# An antibody Fv against a SprT-like domain-containing protein

The target was a SprT-like domain-containing protein from a marine sediment metagenome, and the sequence used may be a single domain of it.

Target sequence: MKLTKEQKWLRTIRWLRRNFPSNLPTRIRSERMKDCGDTTYFEKMENFRICIRKSQSLDSKLDTLLHEYAHYLTWFGAESEIKDHGSEWGITYAKIYRTFLEWDFGRSK

Starting Fv: VH: EVQLQESGAELMKPGASVKISCKATGYLYPFDYIEWIKQRPGHSLEWIGEINVHIGRTYYNEKVKGKVTFTADASSNTAYMQLSSLTSEDSAVYYCARDDDASIYWGQGTTLTVSS VL: DIELTQSPATLSVTPGDSVSLSCRASQSVDGMLHWYQQKSHESPRLLIKYASSLESGIPSRFSGSGSGTDFTLSINSVETEDFGVYFCQQLDGYPYTFGGGTKLDIK

The two are predicted to dock like this:
């Protein structure tokens, strides 16, 4: 049977965790919020939260998810004192995005 | 339609090692994983771990580290699981399964019997 | 590890009855749960993926529901080929644990 939009969202999260793993735990949620998404580190709990705005198309949610996941992966990287989109983030995002397109295209077939 | 063919039943002595194979007869997509699952008679299924045949990435259940090693041959679409220092607790049916993040497809199982 | 508790352990029914099988997770797994059927001397067969999506080729009398920690597999009008053991598996985090199973027996 065909997966729903929610199930396609869930399988993409699973694919991301599998193919771009991190030692740091994270929770990924789709919620009501003003921005398209954000990534937050909670020092006391030593975990991350990635929130993606619920009121977006699946394609927009997925694009935002890949963007925020790159922040998660590079949070403590070589450019961690840079709060915006540094080169390490950019290289990571590009790799995720190109790999996702390859995976998603194979699924569509 | 991918089909998984596992190697045949094995009868082994304690302390030996065995290598079980899992061959995909259809196309293994580069992001697909081969899962390994153990089932002792009368027991539930136990997830052992997984391997991506193309890039060799592995994940092991912590409970089997040191007992199990995964390898793969991408040119033949075959994954392997080696069990070492066999004991009677290793007697089980071992399944491989292809997991493509959307669905899962099971092999027929390999029965391993370890007895003195 | 995420623990999955299936209940009941055994369920005896007459063909034509409708049944519900429970799977409870020790923490939220969102919708990342599959259901399998295993008949004697066979490999498991995928029935339901991601809590509620019916696998291709599975009869429509099977359905799945739930999210978070509580999941249900339902079989409307059980047929004789439905007897066997049913397992749930979570796919939210490593290791991808299975439940203990529910045996569906003929009464």
């Amino acid at each position: 049977m065909k997966l729903t939009k929610e199930q396609k969202w869930l399988r993409t999260i699973r694919w991301l965790r599998r193919n771009f793993p991190s030692n740091l735990p994270t929770r990924i949620r789709s919620e009501r919020m003003k921005d398209c998404g954000d990534t937050t580190y909670f020092e006391k709990m030593e975990n991350f939260r990635i929130c993606i705005r619920k009121s977006q198309s699946l394609d927009s949610k997925l694009d935002t998810l890949l963007h925020e996941y790159a922040h998660y992966l590079t949070w403590f990287g070589a450019e961690s004192e840079i709060k915006d989109h540094g080169s390490e983030w950019g290289i990571t995002y590009a790799k995720i995005y190109r790999t996702f397109l390859e995976w998603d295209f194979g699924r569509s077939k | 339609e991918v089909q998984l063919q596992e190697s045949g039943a094995e009868l082994m002595k304690p302390g030996a090692s065995v290598k079980i194979s899992c061959k995909a007869t259809g196309y293994l997509y580069p992001f697909d994983y081969i899962e390994w699952i153990k089932q002792r008679p009368g027991h539930s299924l136990e997830w052992i771990g997984e391997i991506n045949v193309h890039i060799g990435r592995t994940y092991y259940n912590e409970k089997v580290k040191g007992k199990v090693t995964f390898t793969a041959d991408a040119s033949s679409n075959t994954a392997y699981m080696q069990l070492s220092s066999l004991t009677s607790e290793d007697s089980a049916v071992y399944y491989c399964a292809r997991d493509d993040d959307a669905s899962i497809y099971w092999g027929q199982g390999t029965t391993l019997t370890v007895s003195s | 590890d995420i623990e999955l508790t299936q209940s009941p352990a055994t369920l005896s029914v007459t063909p034509g009855d409708s049944v519900s099988l429970s799977c409870r997770a020790s923490q939220s797994v969102d919708g990342m749960l599959h259901w399998y059927q295993q008949k004697s001397h066979e490999s498991p067969r995928l029935l339901i993926k991601y809590a509620s999506s019916l696998e291709s080729g599975i009869p429509s009398r099977f359905s799945g529901s739930g999210s978070g920690t509580d999941f249900t597999l339902s079989i409307n009008s059980v047929e004789t080929e439905d007897f066997g053991v049913y397992f749930c598996q979570q796919l939210d985090g490593y290791p991808y644990t299975f439940g203990g199973g529910t045996k569906l027996d003929i009464k």

The site was largely helical and rich in arginine. One target helix presented Gln7, Leu10, Arg11, Arg14, Trp15, Arg18 and Asn19, and the C-terminal region added Glu102, Trp103 and Arg107.

All structures and outcomes here were predicted by computation, and none was measured. Binder residues are marked heavy or light and numbered sequentially along each chain, not by an antibody scheme; unmarked residues are the target's. Each design was built on and compared with the best so far, called the working design.

1. Heavy tyrosine 29 to lysine, heavy aspartate 99 to tyrosine, heavy alanine 102 to tyrosine and light methionine 32 to valine came out level in the prediction and were not kept. In CDR-H3, heavy Tyr99 gave up salt bridges to Arg14 and Arg18, while heavy Tyr102 gained a hydrogen bond to Arg107. Heavy Lys29 put positive charge near that same arginine, and light Val32 packed against Leu10 alone. Gains and losses may have cancelled.

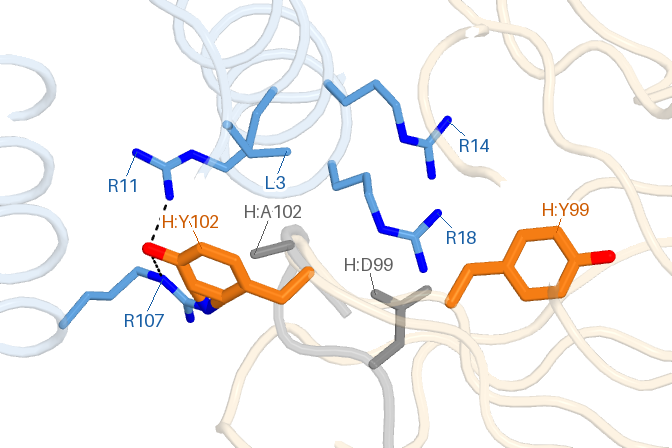
Heavy alanine 102 and aspartate 99, each to tyrosine, near Arg14, Arg18 and Arg107, with old side chains gray, new ones orange and target residues blue. Each close-up shows one of several predicted models, with close polar atoms joined by dashes; the text goes by what most predictions agree on, which may be fewer bonds.

2. Heavy tyrosine 29 to leucine, heavy aspartate 99 to serine, light tyrosine 50 to asparagine and light glutamate 55 to leucine came out far behind. The Fv could not be placed reliably. Light Tyr50 in CDR-L2 had lain against Gln7, Leu10 and Arg11, a surface asparagine would probably cover poorly, but no swap could be blamed individually.

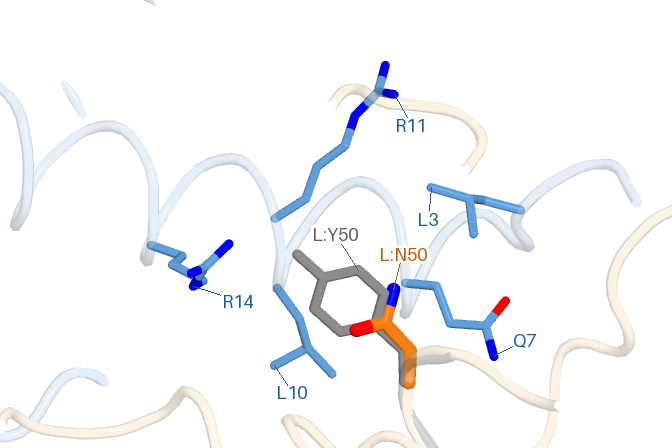
Light tyrosine 50 to asparagine, overlaid on the earlier pose beside Gln7, Leu10 and Arg11.

3. With heavy tyrosine 33 to glutamate, heavy aspartate 101 to glutamine, light methionine 32 to valine and light serine 52 to leucine, the design fell far behind. No trustworthy complex emerged. Heavy Asp101 had paired with Arg14 and Arg18, so losing its charge was one plausible cost. Another was that leucine could not replace the hydrogen bond from light Ser52 to Gln7.

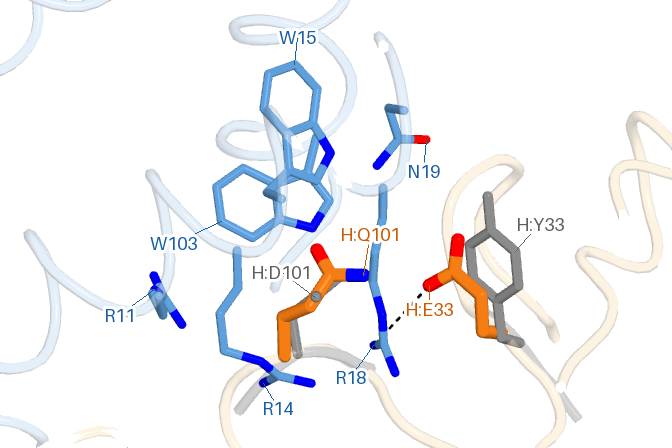
Heavy aspartate 101 to glutamine and heavy tyrosine 33 to glutamate, with Arg14, Trp15, Arg18 and Asn19.

4. Heavy alanine 102 to aspartate came out ahead in the prediction and gave the new working design. The alanine in CDR-H3 had only grazed Leu3, Arg11 and Arg107, whereas the aspartate formed a salt bridge with Arg11. Supplying an acidic partner for that arginine probably explained the gain. Heavy Asp101 also picked up a hydrogen bond to Trp103, and light Tyr50 reached Leu3.

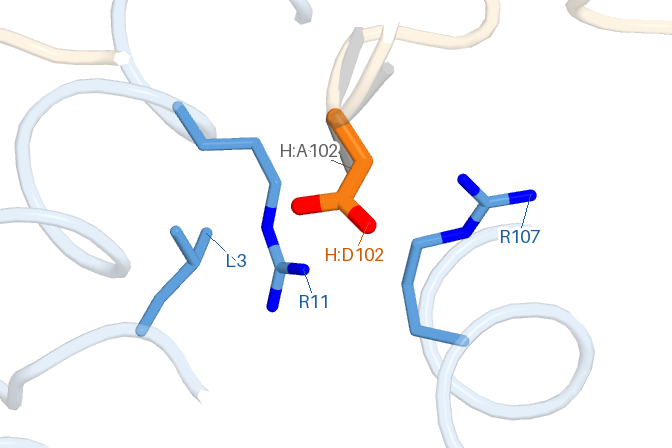
Heavy alanine 102 to aspartate among Leu3, Arg11 and Arg107.

5. Heavy tyrosine 33 to leucine, heavy aspartate 99 to glutamine, heavy aspartate 100 to glutamate and light aspartate 92 to leucine left the design far behind. Its placement was uncertain. The swaps removed both a ring and a carboxylate from around Arg18, although design 1 had shown that losing heavy Asp99 could be tolerated in other company.

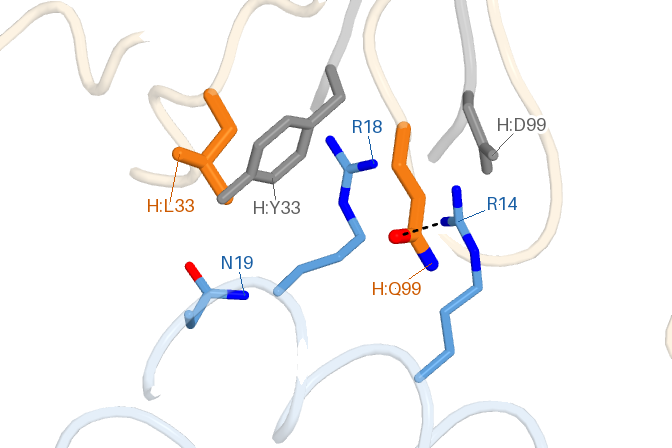
Heavy aspartate 99 to glutamine and heavy tyrosine 33 to leucine, with Arg14, Arg18 and Asn19.

6. Heavy tyrosine 33 to tryptophan finished even with the working design and was set aside. The larger CDR-H1 ring still rested on Arg18, which may have been what mattered most. The hydrogen bond to Asn19 disappeared, as did the packing of heavy Asp101 against Trp15, without evident cost.

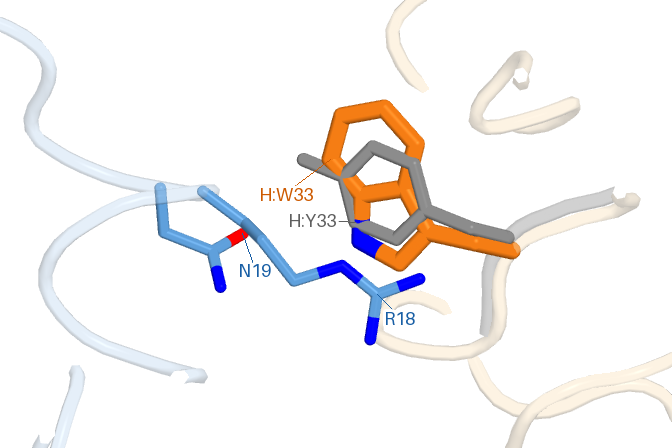
Heavy tyrosine 33 to tryptophan beside Arg18 and Asn19.

7. Heavy phenylalanine 31 to leucine, light leucine 54 to glutamine, light glutamate 55 to arginine and light tyrosine 96 to asparagine came out far behind. There was no dependable pose to inspect. Heavy Phe31 in CDR-H1 had nestled against Trp15, Thr99, Glu102 and Trp103. Leucine may have fitted that partly aromatic patch less well, but the light swaps could also have contributed.

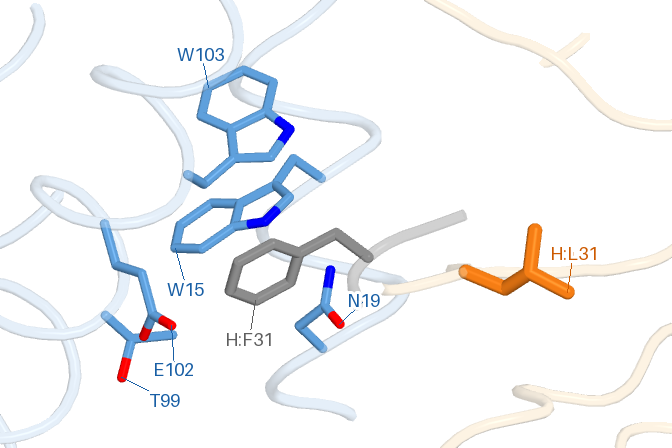
Heavy phenylalanine 31 to leucine, overlaid on the earlier pose near Trp15, Thr99, Glu102 and Trp103.

8. Light tyrosine 94 to tryptophan made no real difference to the prediction and was not retained. The CDR-L3 tryptophan packed against Arg18, which the tyrosine had only brushed, and heavy Asp102 settled against Arg11. Heavy Tyr33 lost its hydrogen bond to Asn19, perhaps offsetting the added packing.

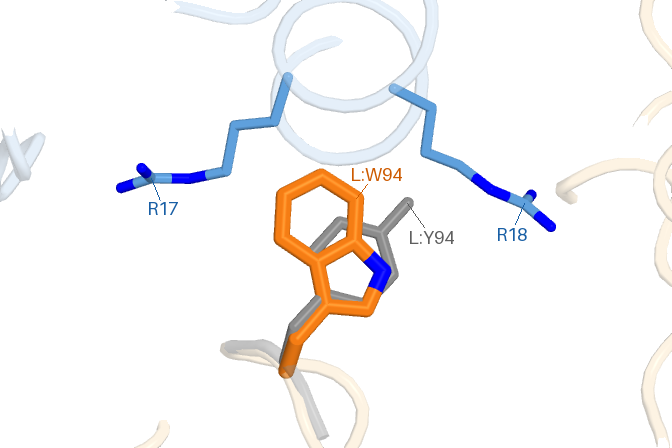
Light tyrosine 94 to tryptophan beside Arg17 and Arg18.

9. Heavy proline 30 to serine came out level, leaving the working design unchanged. The proline had made no lasting target contact, and the serine merely skimmed Glu102, consistent with a peripheral spot in CDR-H1. Neighbouring heavy Phe31 lost its packing against Trp15.

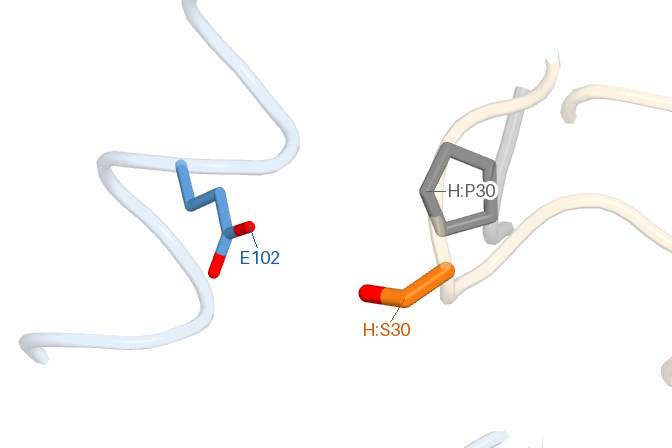
Heavy proline 30 to serine near Glu102.

10. On the light chain, glutamine 27 to histidine, tyrosine 50 to tryptophan, serine 52 to arginine and leucine 54 to arginine put the design behind. Light Trp50 still covered the helix but lacked the tyrosine's hydrogen bonds to Gln7 and Arg14. Light Arg52 lost the serine's bond to Gln7, light Arg54 hardly reached Met1, and light position 27 stayed out of contact. Lost hydrogen bonds and extra positive charge facing a basic site were both plausible causes.

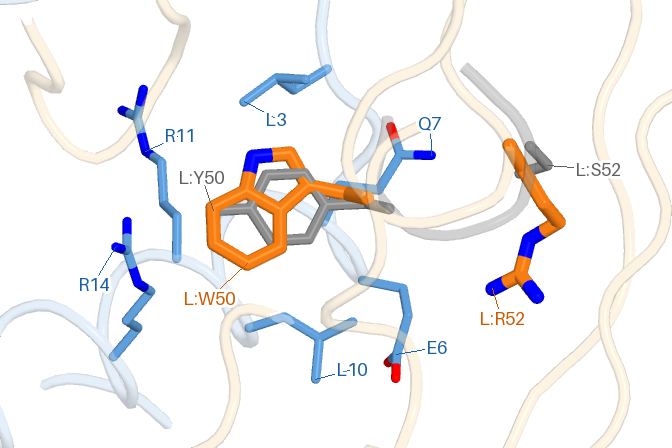
Light tyrosine 50 to tryptophan and light serine 52 to arginine, with Gln7, Leu10, Arg11 and Arg14.

11. Heavy aspartate 100 to tyrosine came out behind in the prediction. The aspartate's backbone had hydrogen-bonded to Arg107, while the tyrosine held no steady contact. Next door, heavy Asp101 lost its Arg18 salt bridge, Trp15 packing and Trp103 hydrogen bond, suggesting that the bulky ring had disturbed how CDR-H3 sat.

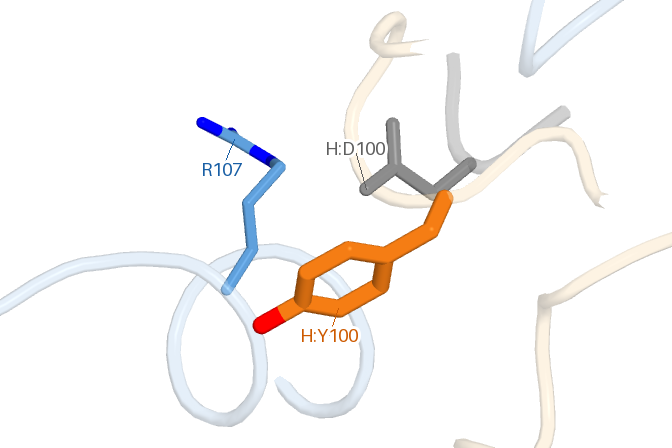
Heavy aspartate 100 to tyrosine near Arg107.

12. Light methionine 32 to tyrosine moved the design ahead and was carried forward. In CDR-L1, the tyrosine gave up Ile13 but kept the packing against Leu10 and Arg14 and added a hydrogen bond to the Leu10 backbone. A ring with a polar tip can serve both roles. The gain may also have arisen farther away, where heavy Tyr29 met Arg107 and the heavy Asp100 backbone bonded to Trp103, although other heavy contacts with Trp15, Asn19 and Trp103 lapsed.

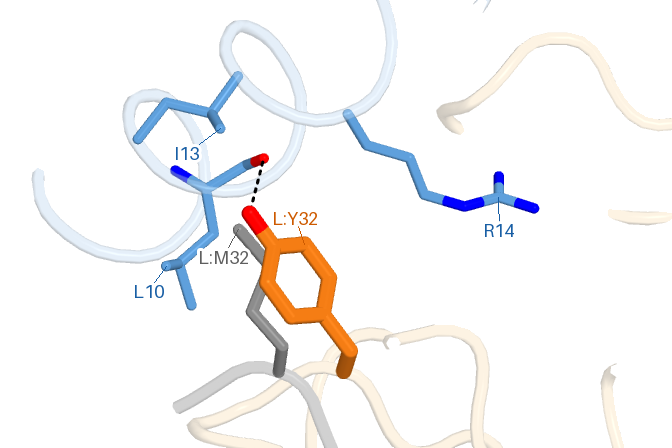
Light methionine 32 to tyrosine beside Leu10, Ile13 and Arg14.

13. Heavy tyrosine 29 to phenylalanine ran level with the working design and was not adopted. Without its hydroxyl, the CDR-H1 ring went from packing against Arg107 to glancing off Glu102 and Arg107, and heavy Phe31 left Thr99. Neither lost contact seemed to carry much weight.

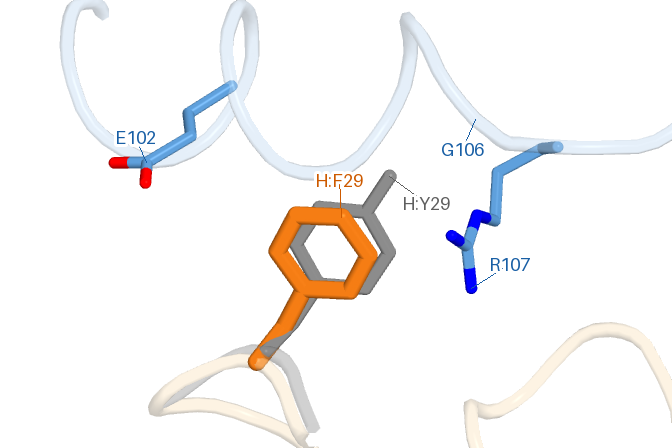
Heavy tyrosine 29 to phenylalanine near Glu102, Gly106 and Arg107.

14. Heavy phenylalanine 31 to histidine, heavy aspartate 100 to glutamine, heavy aspartate 101 to histidine and light tyrosine 94 to tryptophan came out far behind. Packing remained plentiful: both histidines lay against Trp15 and Trp103, and light Trp94 against Arg18. However, the salt bridges from heavy position 100 to Arg107 and from heavy position 101 to Arg14 and Arg18 were gone. That pointed to lost charge pairing, though the swaps were not separated.

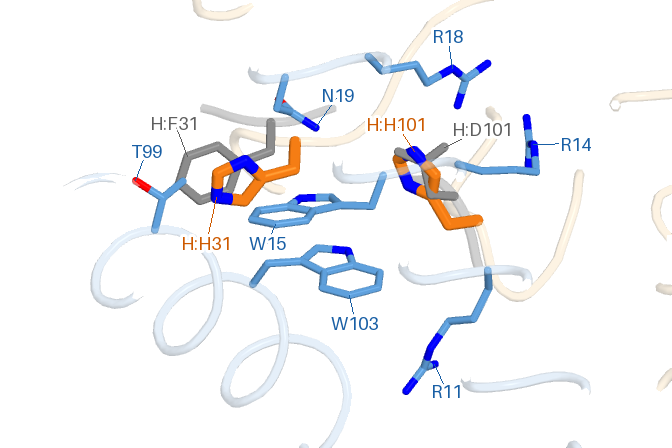
Heavy aspartate 101 and phenylalanine 31, each to histidine, with Arg14, Trp15, Arg18 and Trp103.

15. Heavy tyrosine 33 to phenylalanine, light tyrosine 32 to methionine, light serine 53 to alanine and light tyrosine 96 to phenylalanine came out about even, so the working design stood. Hydrogen bonds to Arg14 and to the backbones of Leu10 and Arg18 vanished, but packing against those residues survived. The contacts did not explain why undoing the swap from design 12 had no clear cost here.

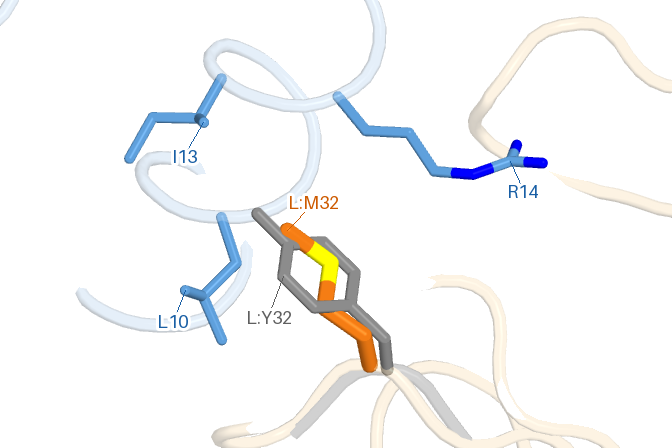
Light tyrosine 32 to methionine beside Leu10, Ile13 and Arg14.

16. On the heavy chain, tyrosine 29 to phenylalanine, proline 30 to serine, tyrosine 33 to tryptophan and arginine 57 to isoleucine came out ahead, and all were kept. Heavy Phe29 packed against Glu102 in place of Arg107, heavy Ser30 stayed marginal, and heavy Trp33 lay on Arg18 and hydrogen-bonded to Asn19. In CDR-H2, heavy Ile57 kept the arginine's contact with Pro21 without its positive charge, which may have suited this basic site. The other swaps had each been neutral alone in earlier backgrounds, so either the isoleucine or the combination could have been responsible.

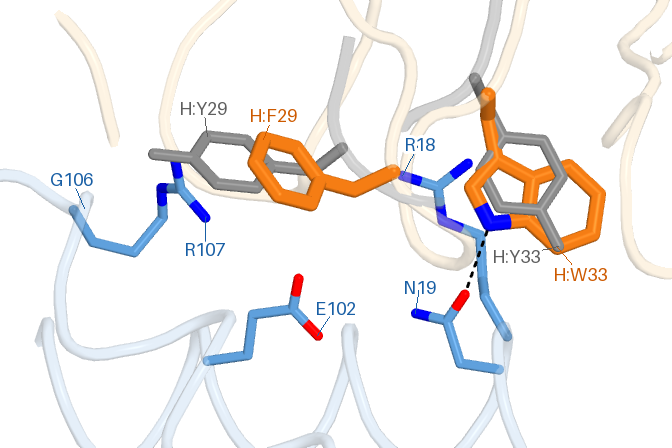
Heavy tyrosine 33 to tryptophan and heavy tyrosine 29 to phenylalanine, with Arg18, Asn19, Glu102 and Arg107.

Design 16 was the best overall, far ahead of the start in the prediction and with a confidently modelled interface. It carried heavy Phe29, Ser30, Trp33, Ile57 and Asp102, together with light Tyr32.

Final Fv: VH: EVQLQESGAELMKPGASVKISCKATGYLFSFDWIEWIKQRPGHSLEWIGEINVHIGITYYNEKVKGKVTFTADASSNTAYMQLSSLTSEDSAVYYCARDDDDSIYWGQGTTLTVSS VL: DIELTQSPATLSVTPGDSVSLSCRASQSVDGYLHWYQQKSHESPRLLIKYASSLESGIPSRFSGSGSGTDFTLSINSVETEDFGVYFCQQLDGYPYTFGGGTKLDIK

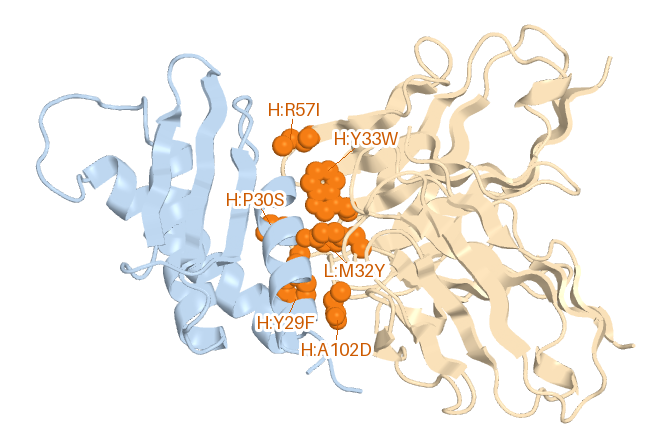
The final complex, with the target pale blue, the binder pale orange and side chains that differ from the start as orange spheres.

Above all, the predictions favored an acidic CDR-H3 facing the target's arginines: heavy Asp100 for Arg107, heavy Asp101 for Arg14 and Arg18, and heavy Asp102 for Arg11. Heavy Asp99 joined this network but was replaceable in one combination. Heavy Glu35 and Glu50 also paired with Arg18 and were never varied.

Around those charges, the predictions favored aromatic side chains: heavy Phe31 against Trp103, a ring at heavy position 33 over Arg18, and light Tyr32 and Tyr50 along the helix from Gln7 to Arg14. Small, polar light Ser52 served Gln7, and hydrophobic heavy Ile57 covered Pro21. The changes to avoid were replacing heavy Asp100 or Asp101, replacing heavy Phe31 or light Tyr50, stripping the ring from heavy position 33, and adding arginines to light CDR-L2. Only the warning about heavy Asp100 rested on a single swap; the others were inferred from combinations.